Reading a nanobody interface through its mutants

The target is a bacterial response regulatory domain-containing protein: MRKLKILLVDDDLRNSMLLKRFLEEEDYRVTYANNGKEAWELFQPLKPDLVLLDINMPEMDGFQVARKIREKDKSVIIFFLTDRTEISDRLKGFSLKGNDYIPKPFYPEELIAKIRERLGDLDDNENNYRYQLGYIIFDYSLCMIELNSISQKMSVRQADILKILADNINSVVDRNYILDKIWGCDSYSNSLSLNVQITYLRKMLKIDRTLFISSIKKRGYILKVIKATP

The binder starts as this nanobody: QVQLVESGGGLVQAGGSLRLSCAASGSIFSDYSFGWYRQAPGKQRELVAAIPTSGRAVYGDFVKGRFTISRGNAKNTVYLQMNSLSVEDTAVYYCAALQFMGGTSSYDYWGQGTQVTVSS

Computed backbone of the complex, before any changes:
């Protein structure tokens, strides 16, 4: 099992070294950057699995670093470390599932738990949040699909449904199973909501002619791939 | 813009050492971060070492303390000292430079590469 790579970006050296040591004791490989320029310069060669990013830094703040990262890599997980009062207005540009917010102060154990929640699937199942669906790349963590460098966002609900179908590609998934997993029950109103979400997913997937969602009478749905692989 | 020329490659016995050099020509050596990458036949290019403008070097996982990247500002040269070489280190080694983007997009600059061959 490979060590997950973390890029820790924070201008407070003393606190950062304590956190770096704590994360290393949890078997993560941690690289420290003390400003946004260094973080950007290290991000590209390191290709980390996670960026822990302090927002309040001189010269290039954490949002500017995150913007540069997202121009090159739309999938890496970013945790913003910041005071709550600064976060609401400036995080609106980063409302992707791949971003998270960790308010200061925090106990290191809380941070570890959140890291394991977001990245634990990488250790358990390789490629567990990125799917090759025909020619489309579906990124569950970011709630996005991509084809030929064109990206399209979807809702969390849509991503959850697509993940269930993708985990069972070319196999029927029962309607009741989807309703239970997504909404917790199979009420009439939830059933109507599922119909709407499937319609949206069909529209999104139209860009790939090898990939489609079929309705199976009295059963549910199947995500089919006819002739696809990269 | 910058031009990069690698040298110092060659044939070496397993357990031996080599020092690679990357001469950078251009006006602003100190504004670039540098890296050494390698590519063996049939494999993807992988990071060996990077040295940002701060000078705090990072290394690929496989290096395990055997290699050291450094920069000699007086000679506009980046070095890679490689010790304890094994056959698995056989590859073409490339020097690369990245300009920090001060409001505009930057492009990577690459050298032509130098062959390192480690014999058993």
């Amino acid at each position: 099992m490979r060590k997950l790579k973390i890029l820790l970006v924070d201008d407070d050296l003393r606190n950062s070294m304590l956190l770096k040591r704590f994360l290393e004791e949890e078997d993560y490989r941690v690289t420290y950057a003390n400003n946004g320029k260094e973080a950007w310069e290290l991000f590209q060669p390191l290709k980390p699995d996670l960026v822990l990013l302090d927002i309040n830094m001189p010269e290039m703040d954490g949002f500017q670093v995150a913007r540069k990262i997202r121009e090159k890599d739309k999938s890496v997980i970013i945790f913003f470390l910041t005071d709550r009062t600064e976060i609401s207005d400036r995080l609106k540009g980063f409302s992707l599932k791949g971003n998270d917010y960790i308010p200061k102060p925090f106990y290191p154990e809380e941070l570890i738990a959140k890291i394991r929640e977001r990245l634990g699937d990488l250790d358990d199942n390789e490629n567990n949040y990125r799917y090759q669906l025909g020619y489309i790349i579906f990124d569950y963590s970011l709630c996005m699909i991509e084809l030929n460098s064109i990206s399209q966002k979807m809702s969390v609900r849509q991503a959850d449904i697509l993940k269930i179908l993708a985990d069972n590609i070319n196999s029927v998934v029962d309607r009741n199973y989807i309703l239970d997993k997504i909404w917790g029950c199979d009420s009439y109103s939830n059933s109507l909501s599922l119909n709407v979400q499937i319609t949206y997913l069909r529209k999104m997937l139209k860009i790939d002619r090898t990939l489609f969602i079929s309705s199976i009478k009295k059963r549910g749905y199947i995500l089919k791939v006819i002739k696809a692989t990269p | 813009q910058v031009q990069l020329v690698e040298s110092g490659g060659g044939l070496v016995q397993a357990g031996g050492s080599l020092r690679l050099s990357c001469a950078a020509s251009g006006s602003i050596f100190s504004d670039y971060s540098f890296g050494w990458y390698r590519q063996a036949p049939g494999k993807q290019r992988e990071l060996v070492a990077a040295i940002p403008t701060s000078g705090r070097a990072v290394y690929g996982d496989f290096v395990k303390g055997r290699f050291t990247i450094s920069r000699g500002n007086a000679k506009n040269t980046v070095y890679l000292q490689m010790n304890s070489l094994s056959v698995e280190d056989t590859a073409v080694y490339y020097c690369a430079a990245l300009q920090f983007m001060g409001g505009t997009s930057s492009y990577d600059y690459w050298g032509q590469g130098t062959q390192v061959t480690v014999s058993s």

The site centres on a helical stretch of the target, where charged Lys37, Glu38 and Glu41 lie beside the nonpolar surfaces of Trp40, Leu42 and Pro45. The nanobody's CDR2 loop covers much of this stretch, with CDR1 and CDR3 alongside, while its framework Asp61 forms a salt bridge with target Arg29 on a nearby strand. Residues are numbered sequentially along each chain, not by an antibody scheme. Every structure and every verdict on binding here is computed, not measured.

1. Should Thr53His be considered a downgrade from the starting design? Yes, a predicted downgrade. In CDR2, Thr53 rests against target Lys37 and Glu41 and hydrogen-bonds to Glu41 through both side chain and backbone. The mutant cannot be placed reliably, perhaps because a histidine ring does not fit where the small hydroxyl group did.

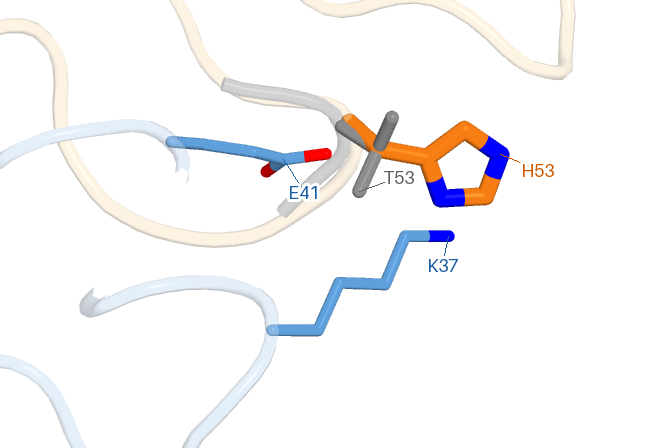
Thr53His overlaid on the earlier pose, with the old side chain gray, the new one orange, and target Lys37 and Glu41 blue. Only one of the repeated predictions is pictured each time, with dashes for its possible hydrogen bonds; only those that persist from model to model count as bonds in the text.

2. Gain, loss or no change from Met101Trp? A predicted gain. Met101 in CDR3 only grazes target Trp40 and Lys68, whereas tryptophan packs against both, probably because its broad ring offers more surface. The binder shifts, its Gln99 gaining a backbone hydrogen bond to target Gln44 as its Phe100 loses packing on Trp40. This mutant becomes the running best.

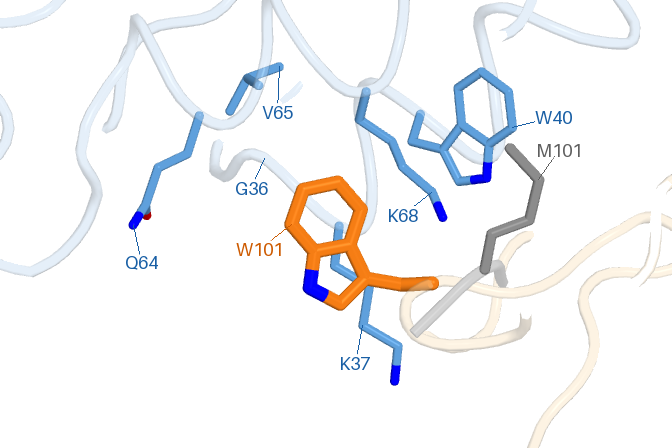
Met101Trp in the new pose, among target Lys37, Trp40, Gln64, Val65 and Lys68.

3. Is binding to the target worse or better with Arg56His? Neither; it is predicted to be about the same. Arg56 in CDR2 lies against target Tyr32 and Glu38 and forms a salt bridge with the latter. Histidine makes just a hydrogen bond to Glu38, which suggests that the salt bridge is replaceable here. The running best keeps arginine.

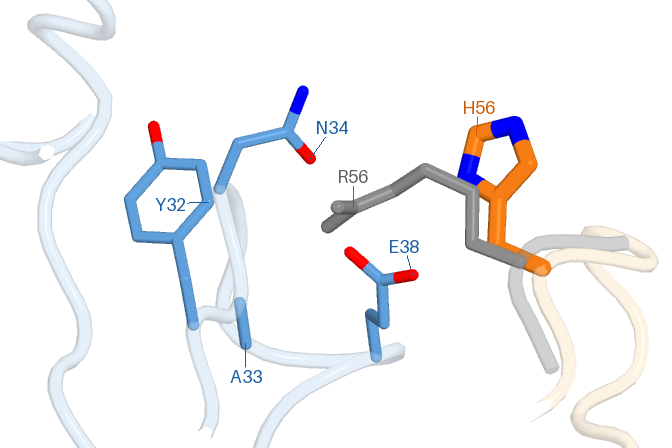
Arg56His beside target Tyr32, Ala33, Asn34 and Glu38.

4. Is Val58Ile/Phe100Met a downgrade from the running best? No, a computed upgrade, and both mutations carry forward. In CDR2, Ile58 keeps valine's contacts with target Leu42 and Leu46 and adds Pro45. In CDR3, Met100 brushes target Trp40, as phenylalanine did, and also Lys68. Fuller nonpolar packing at position 58 is a plausible cause, but neither mutation is tested alone.

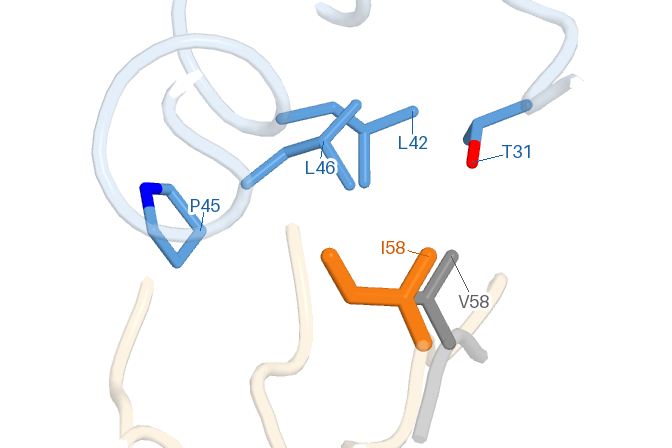
Val58Ile beside target Thr31, Leu42, Pro45 and Leu46.

5. Does Ile58Trp bring a gain, a loss or no change? A large predicted loss. Ile58 sits against target Leu42, Pro45 and Leu46, and with tryptophan no convincing arrangement emerges. A patch that accepts valine and isoleucine probably lacks room for a double ring.

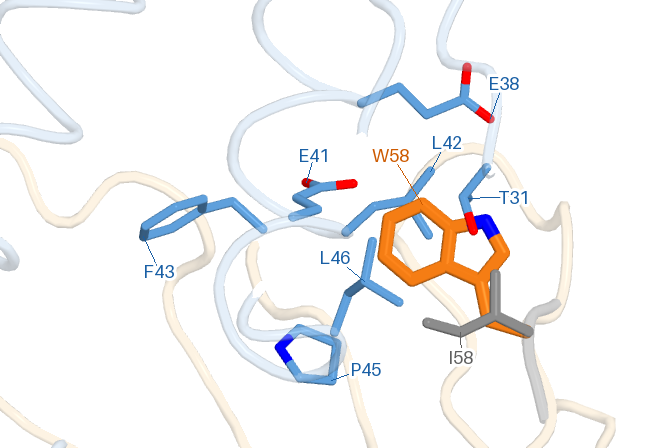
Ile58Trp overlaid on the earlier pose, near target Leu42, Pro45 and Leu46.

6. Is binding worse or better with Met100Val/Trp101Leu? Worse, by prediction. In the running best, Trp101 contacts target Lys37, Trp40, Gln64, Val65 and Lys68, with a backbone hydrogen bond to Lys68. Leu101 holds none of these, although Val100 sits more firmly on Trp40 than methionine did. The binder moves, its Leu98 leaving target Gln44 and Pro45 and its Gln99 losing a backbone hydrogen bond to Trp40. The two mutations' effects cannot be separated.

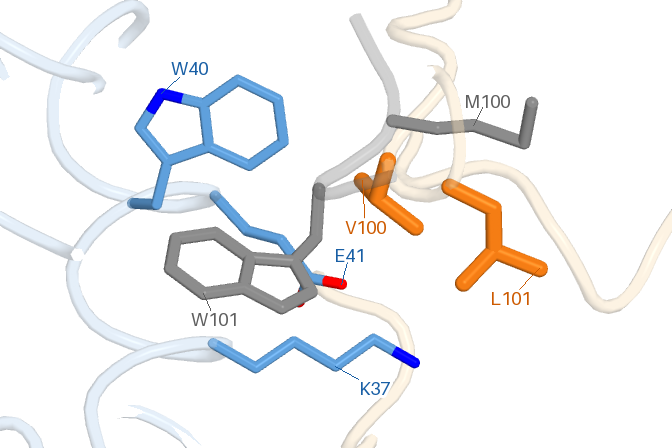
Met100Val/Trp101Leu in the new pose, with target Lys37, Trp40 and Glu41.

7. Should Trp101Tyr count as a downgrade? Yes, a large one in the prediction. Tyrosine finds no lasting contact in place of tryptophan's packing around target Trp40 and Lys68. The binder repositions, and its Gln99 loses backbone hydrogen bonds to target Trp40 and Gln44. Being aromatic seems insufficient: the size and shape of tryptophan's ring probably matter.

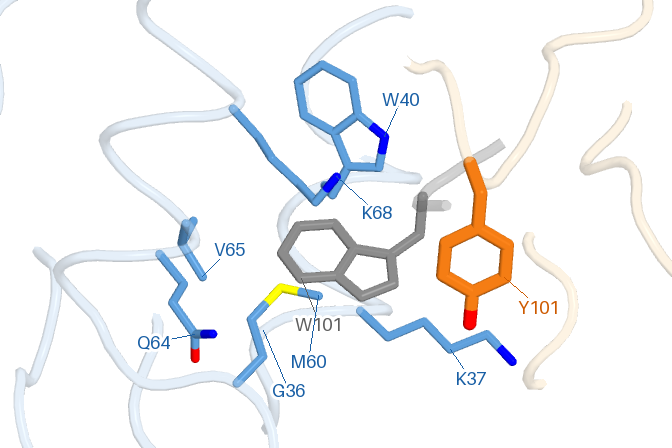
Trp101Tyr among target Lys37, Trp40, Met60, Val65 and Lys68.

8. Gain, loss or no change from Arg56Tyr/Tyr107Gln? A large computed loss. Arg56 pairs with target Glu38 and hydrogen-bonds to the backbone of target Tyr32, while Tyr107 in CDR3 has no regular partner on the target. The mutant has no dependable placement. Either disrupted contacts at position 56 or an altered CDR3 shape could be responsible.

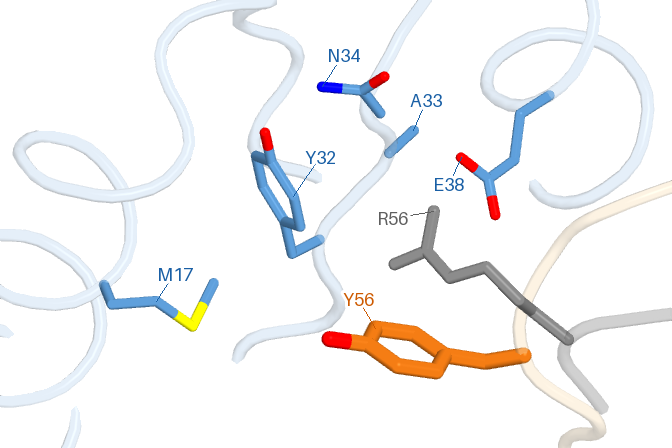
Arg56Tyr near target Met17, Tyr32, Asn34 and Glu38.

9. Does Asp108Leu make binding worse or better? Far worse, as modelled. Asp108 in CDR3 only skims target Gln44 and Lys72, yet leucine leaves the complex uncertain. Trading a negative charge for a greasy group near a lysine may be costly, though such light contacts hardly explain the size of the drop.

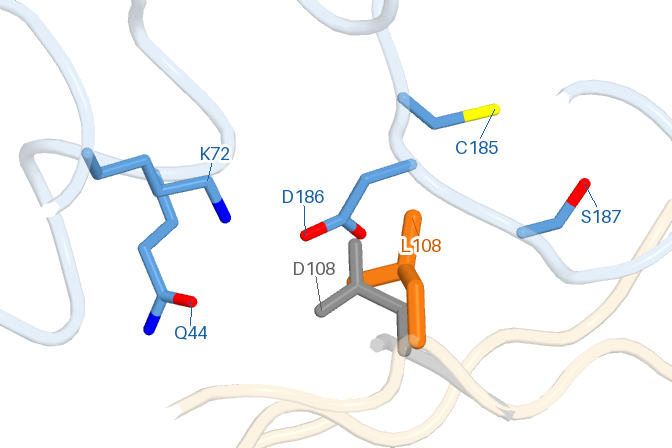
Asp108Leu overlaid on the earlier pose, near target Gln44, Lys72 and Asp186.

10. Is Ser33Arg a step down from the running best? Yes, a steep predicted drop. Ser33 in CDR1 tucks against target Glu41. Arginine could in principle pair with that glutamate, but the mutant finds no trustworthy fit, possibly because the space is too tight for a long side chain.

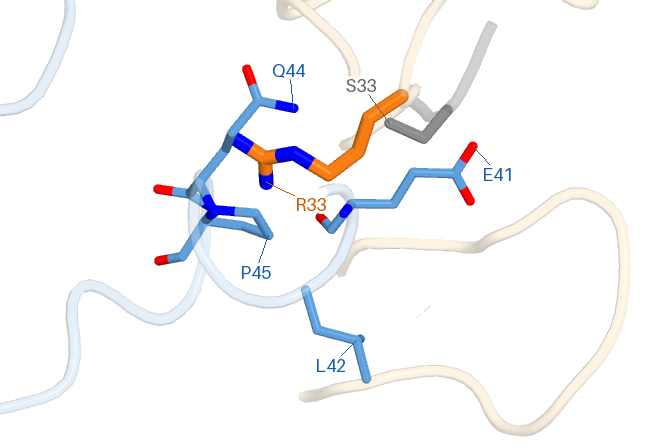
Ser33Arg overlaid on the earlier pose, near target Glu41, Leu42, Gln44 and Pro45.

11. Is Arg56Gln/Trp101Asp a gain, a loss or no change? A predicted loss. Gln56 keeps the hydrogen bond to target Tyr32 and replaces the Glu38 salt bridge with a hydrogen bond, while Asp101 gives up all of tryptophan's contacts. As the pose changes, binder Ser54 and Met100 settle against target Glu38 and Trp40 respectively, but binder Leu98 loses its packing and Gln99 its backbone bond to Trp40. The other replacements of Trp101 make it the likelier cause, though Gln56 may contribute.

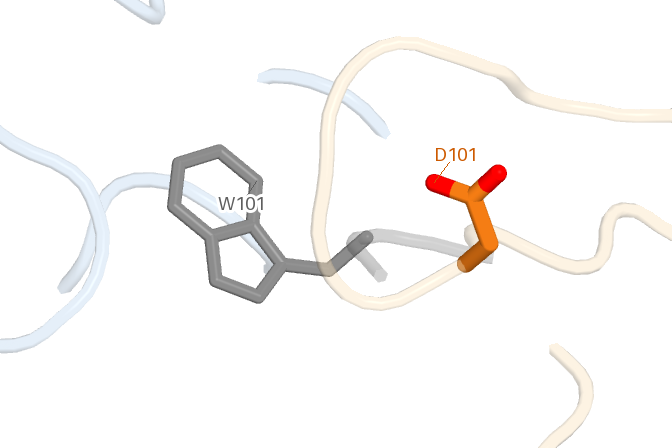
Trp101Asp in the new pose, with no target residue near enough to draw.

12. Is binding worse or better with Asp108Glu? It is predicted to be far worse. Glutamate keeps the charge but not aspartate's light contact with target Gln44 and Lys72. The binder shifts, its Ile58 leaving target Pro45 and its Gln99 losing backbone bonds to target Trp40 and Gln44. Taken with Asp108Leu, this suggests that both length and polarity matter here.

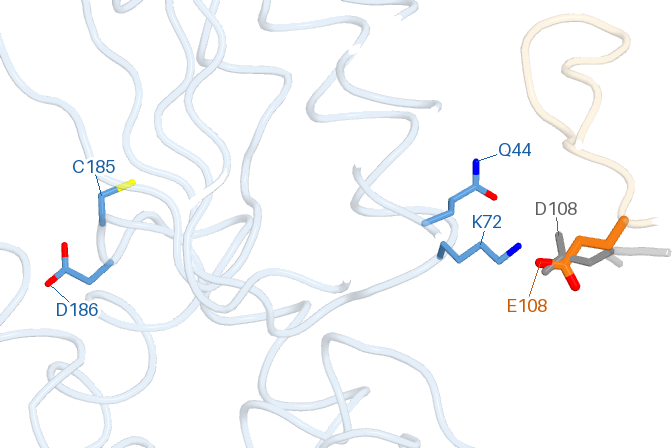
Asp108Glu near target Gln44, Lys72, Cys185 and Asp186.

13. Should Ser54Lys be considered a downgrade? Yes, a severe one by computation. Ser54 in CDR2 hydrogen-bonds to target Glu38, and the lysine mutant cannot be positioned with confidence. Its bulk, or repulsion from nearby target Lys37, may outweigh any attraction to the glutamate.

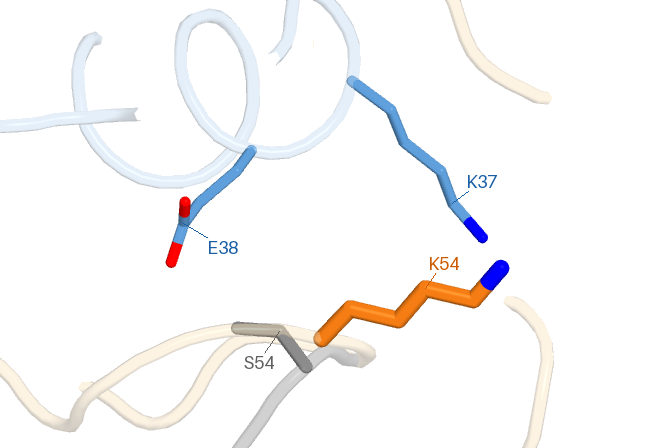
Ser54Lys overlaid on the earlier pose, beside target Lys37 and Glu38.

14. Gain, loss or no change from Arg56Lys? A large predicted loss, with no reliable complex. Arginine's flat, branched tip reaches both target Glu38 and the Tyr32 backbone, which lysine's single amino group may not manage. Since histidine was tolerated in an earlier background, hydrogen-bond geometry seems to count for more than positive charge.

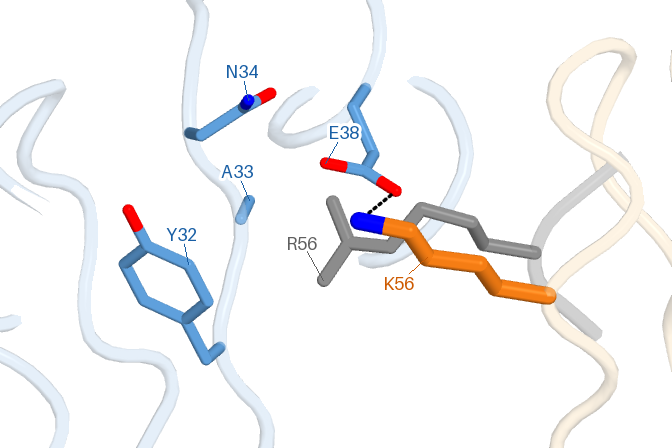
Arg56Lys beside target Tyr32, Ala33, Asn34 and Glu38.

15. Is binding worse or better with Pro52Leu? Far better, by prediction, and this becomes the running best. In CDR2, leucine lies against target Glu41 and Leu42 just as proline did, and binder Arg56 now also reaches Leu42. So small a contact change does not fully explain the gain. Leucine may fill the space more snugly, or removing proline may let the loop relax.

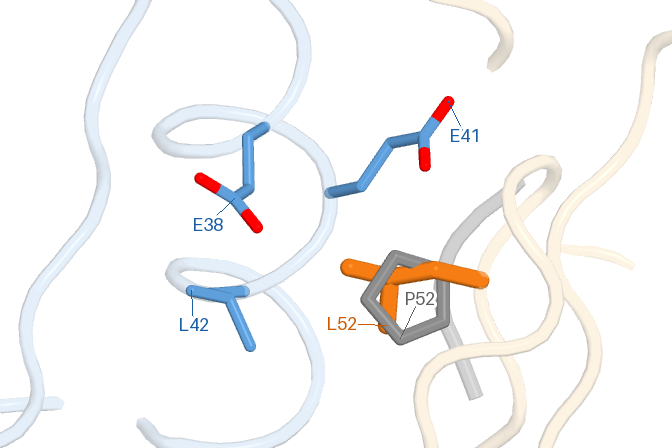
Pro52Leu beside target Glu38, Glu41 and Leu42.

16. Does Ser33Glu/Ile58Phe amount to a downgrade? Yes, a large computed one. Ser33 touches target Glu41 and Ile58 touches target Leu42 and Pro45, whereas the mutant's placement is uncertain. Glutamate would face a like charge and phenylalanine could crowd the nonpolar patch, so either or both may be responsible.

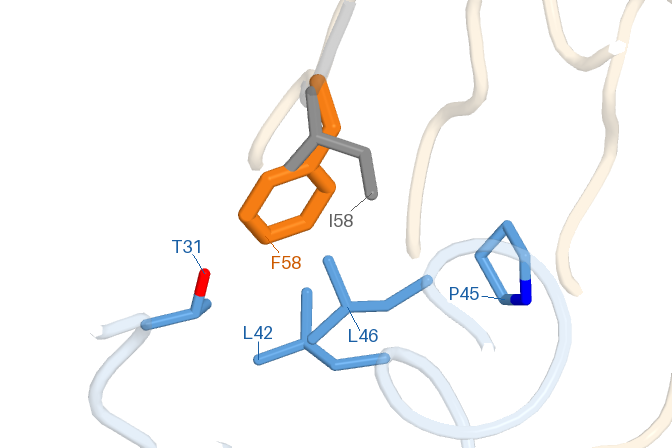
Ile58Phe overlaid on the earlier pose, near target Thr31, Leu42, Pro45 and Leu46.

17. Gain, loss or no change from Leu52Lys? A large predicted loss. Leu52 nestles against target Glu41 and Leu42, and lysine yields no credible fit. Proline and leucine are both nonpolar, so burying a charge here is probably costly, even beside a glutamate.

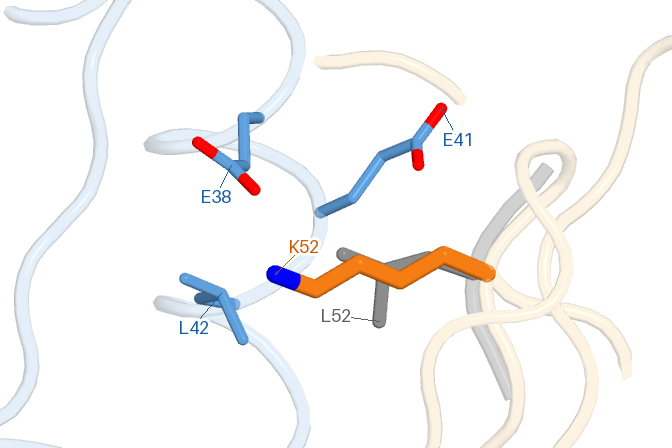
Leu52Lys overlaid on the earlier pose, beside target Glu38, Glu41 and Leu42.

The best design overall carries Pro52Leu/Val58Ile/Phe100Met/Met101Trp, has a confidently modelled interface, and is predicted to bind far better than the start: QVQLVESGGGLVQAGGSLRLSCAASGSIFSDYSFGWYRQAPGKQRELVAAILTSGRAIYGDFVKGRFTISRGNAKNTVYLQMNSLSVEDTAVYYCAALQMWGGTSSYDYWGQGTQVTVSS

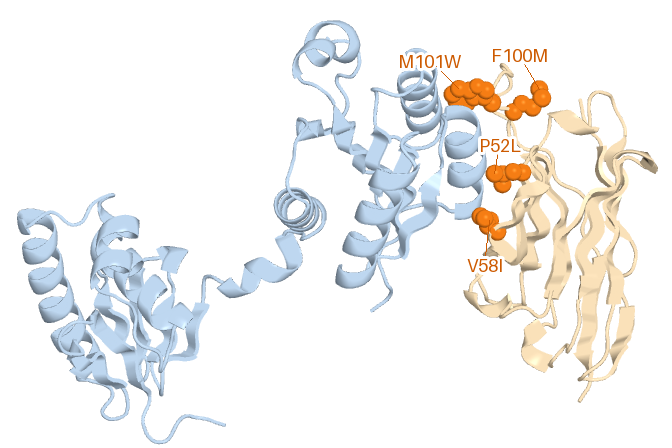
The whole final complex, with the target pale blue, the binder pale orange and the side chains that differ from the start as orange spheres.

The predictions favor a binder with closely fitted nonpolar side chains in two areas. In CDR3, Trp101 spreads across the target surface around Trp40, Val65 and Lys68, supported by the binder's Leu98 packing and Gln99 backbone hydrogen bonds. In CDR2, medium-sized aliphatic residues, Leu52 and Ile58, cover target Leu42 and its neighbours, although Ile58 and Met100 improve the design only as a tested pair.

Around these, the predictions favor keeping the binder's small polar Ser33, Thr53 and Ser54 near target Glu38 and Glu41. Binder Arg56, Asp61 and Asp108 form the final model's salt bridges with target Glu38, Arg29 and Lys72 respectively, with histidine a possible alternative at 56. The changes to avoid in the binder are smaller residues at 101, aromatic rings at 58, lysine at 52, and bulky or charged replacements at the small polar positions. Even swaps that preserve charge, Arg56Lys and Asp108Glu, are predicted to weaken binding sharply.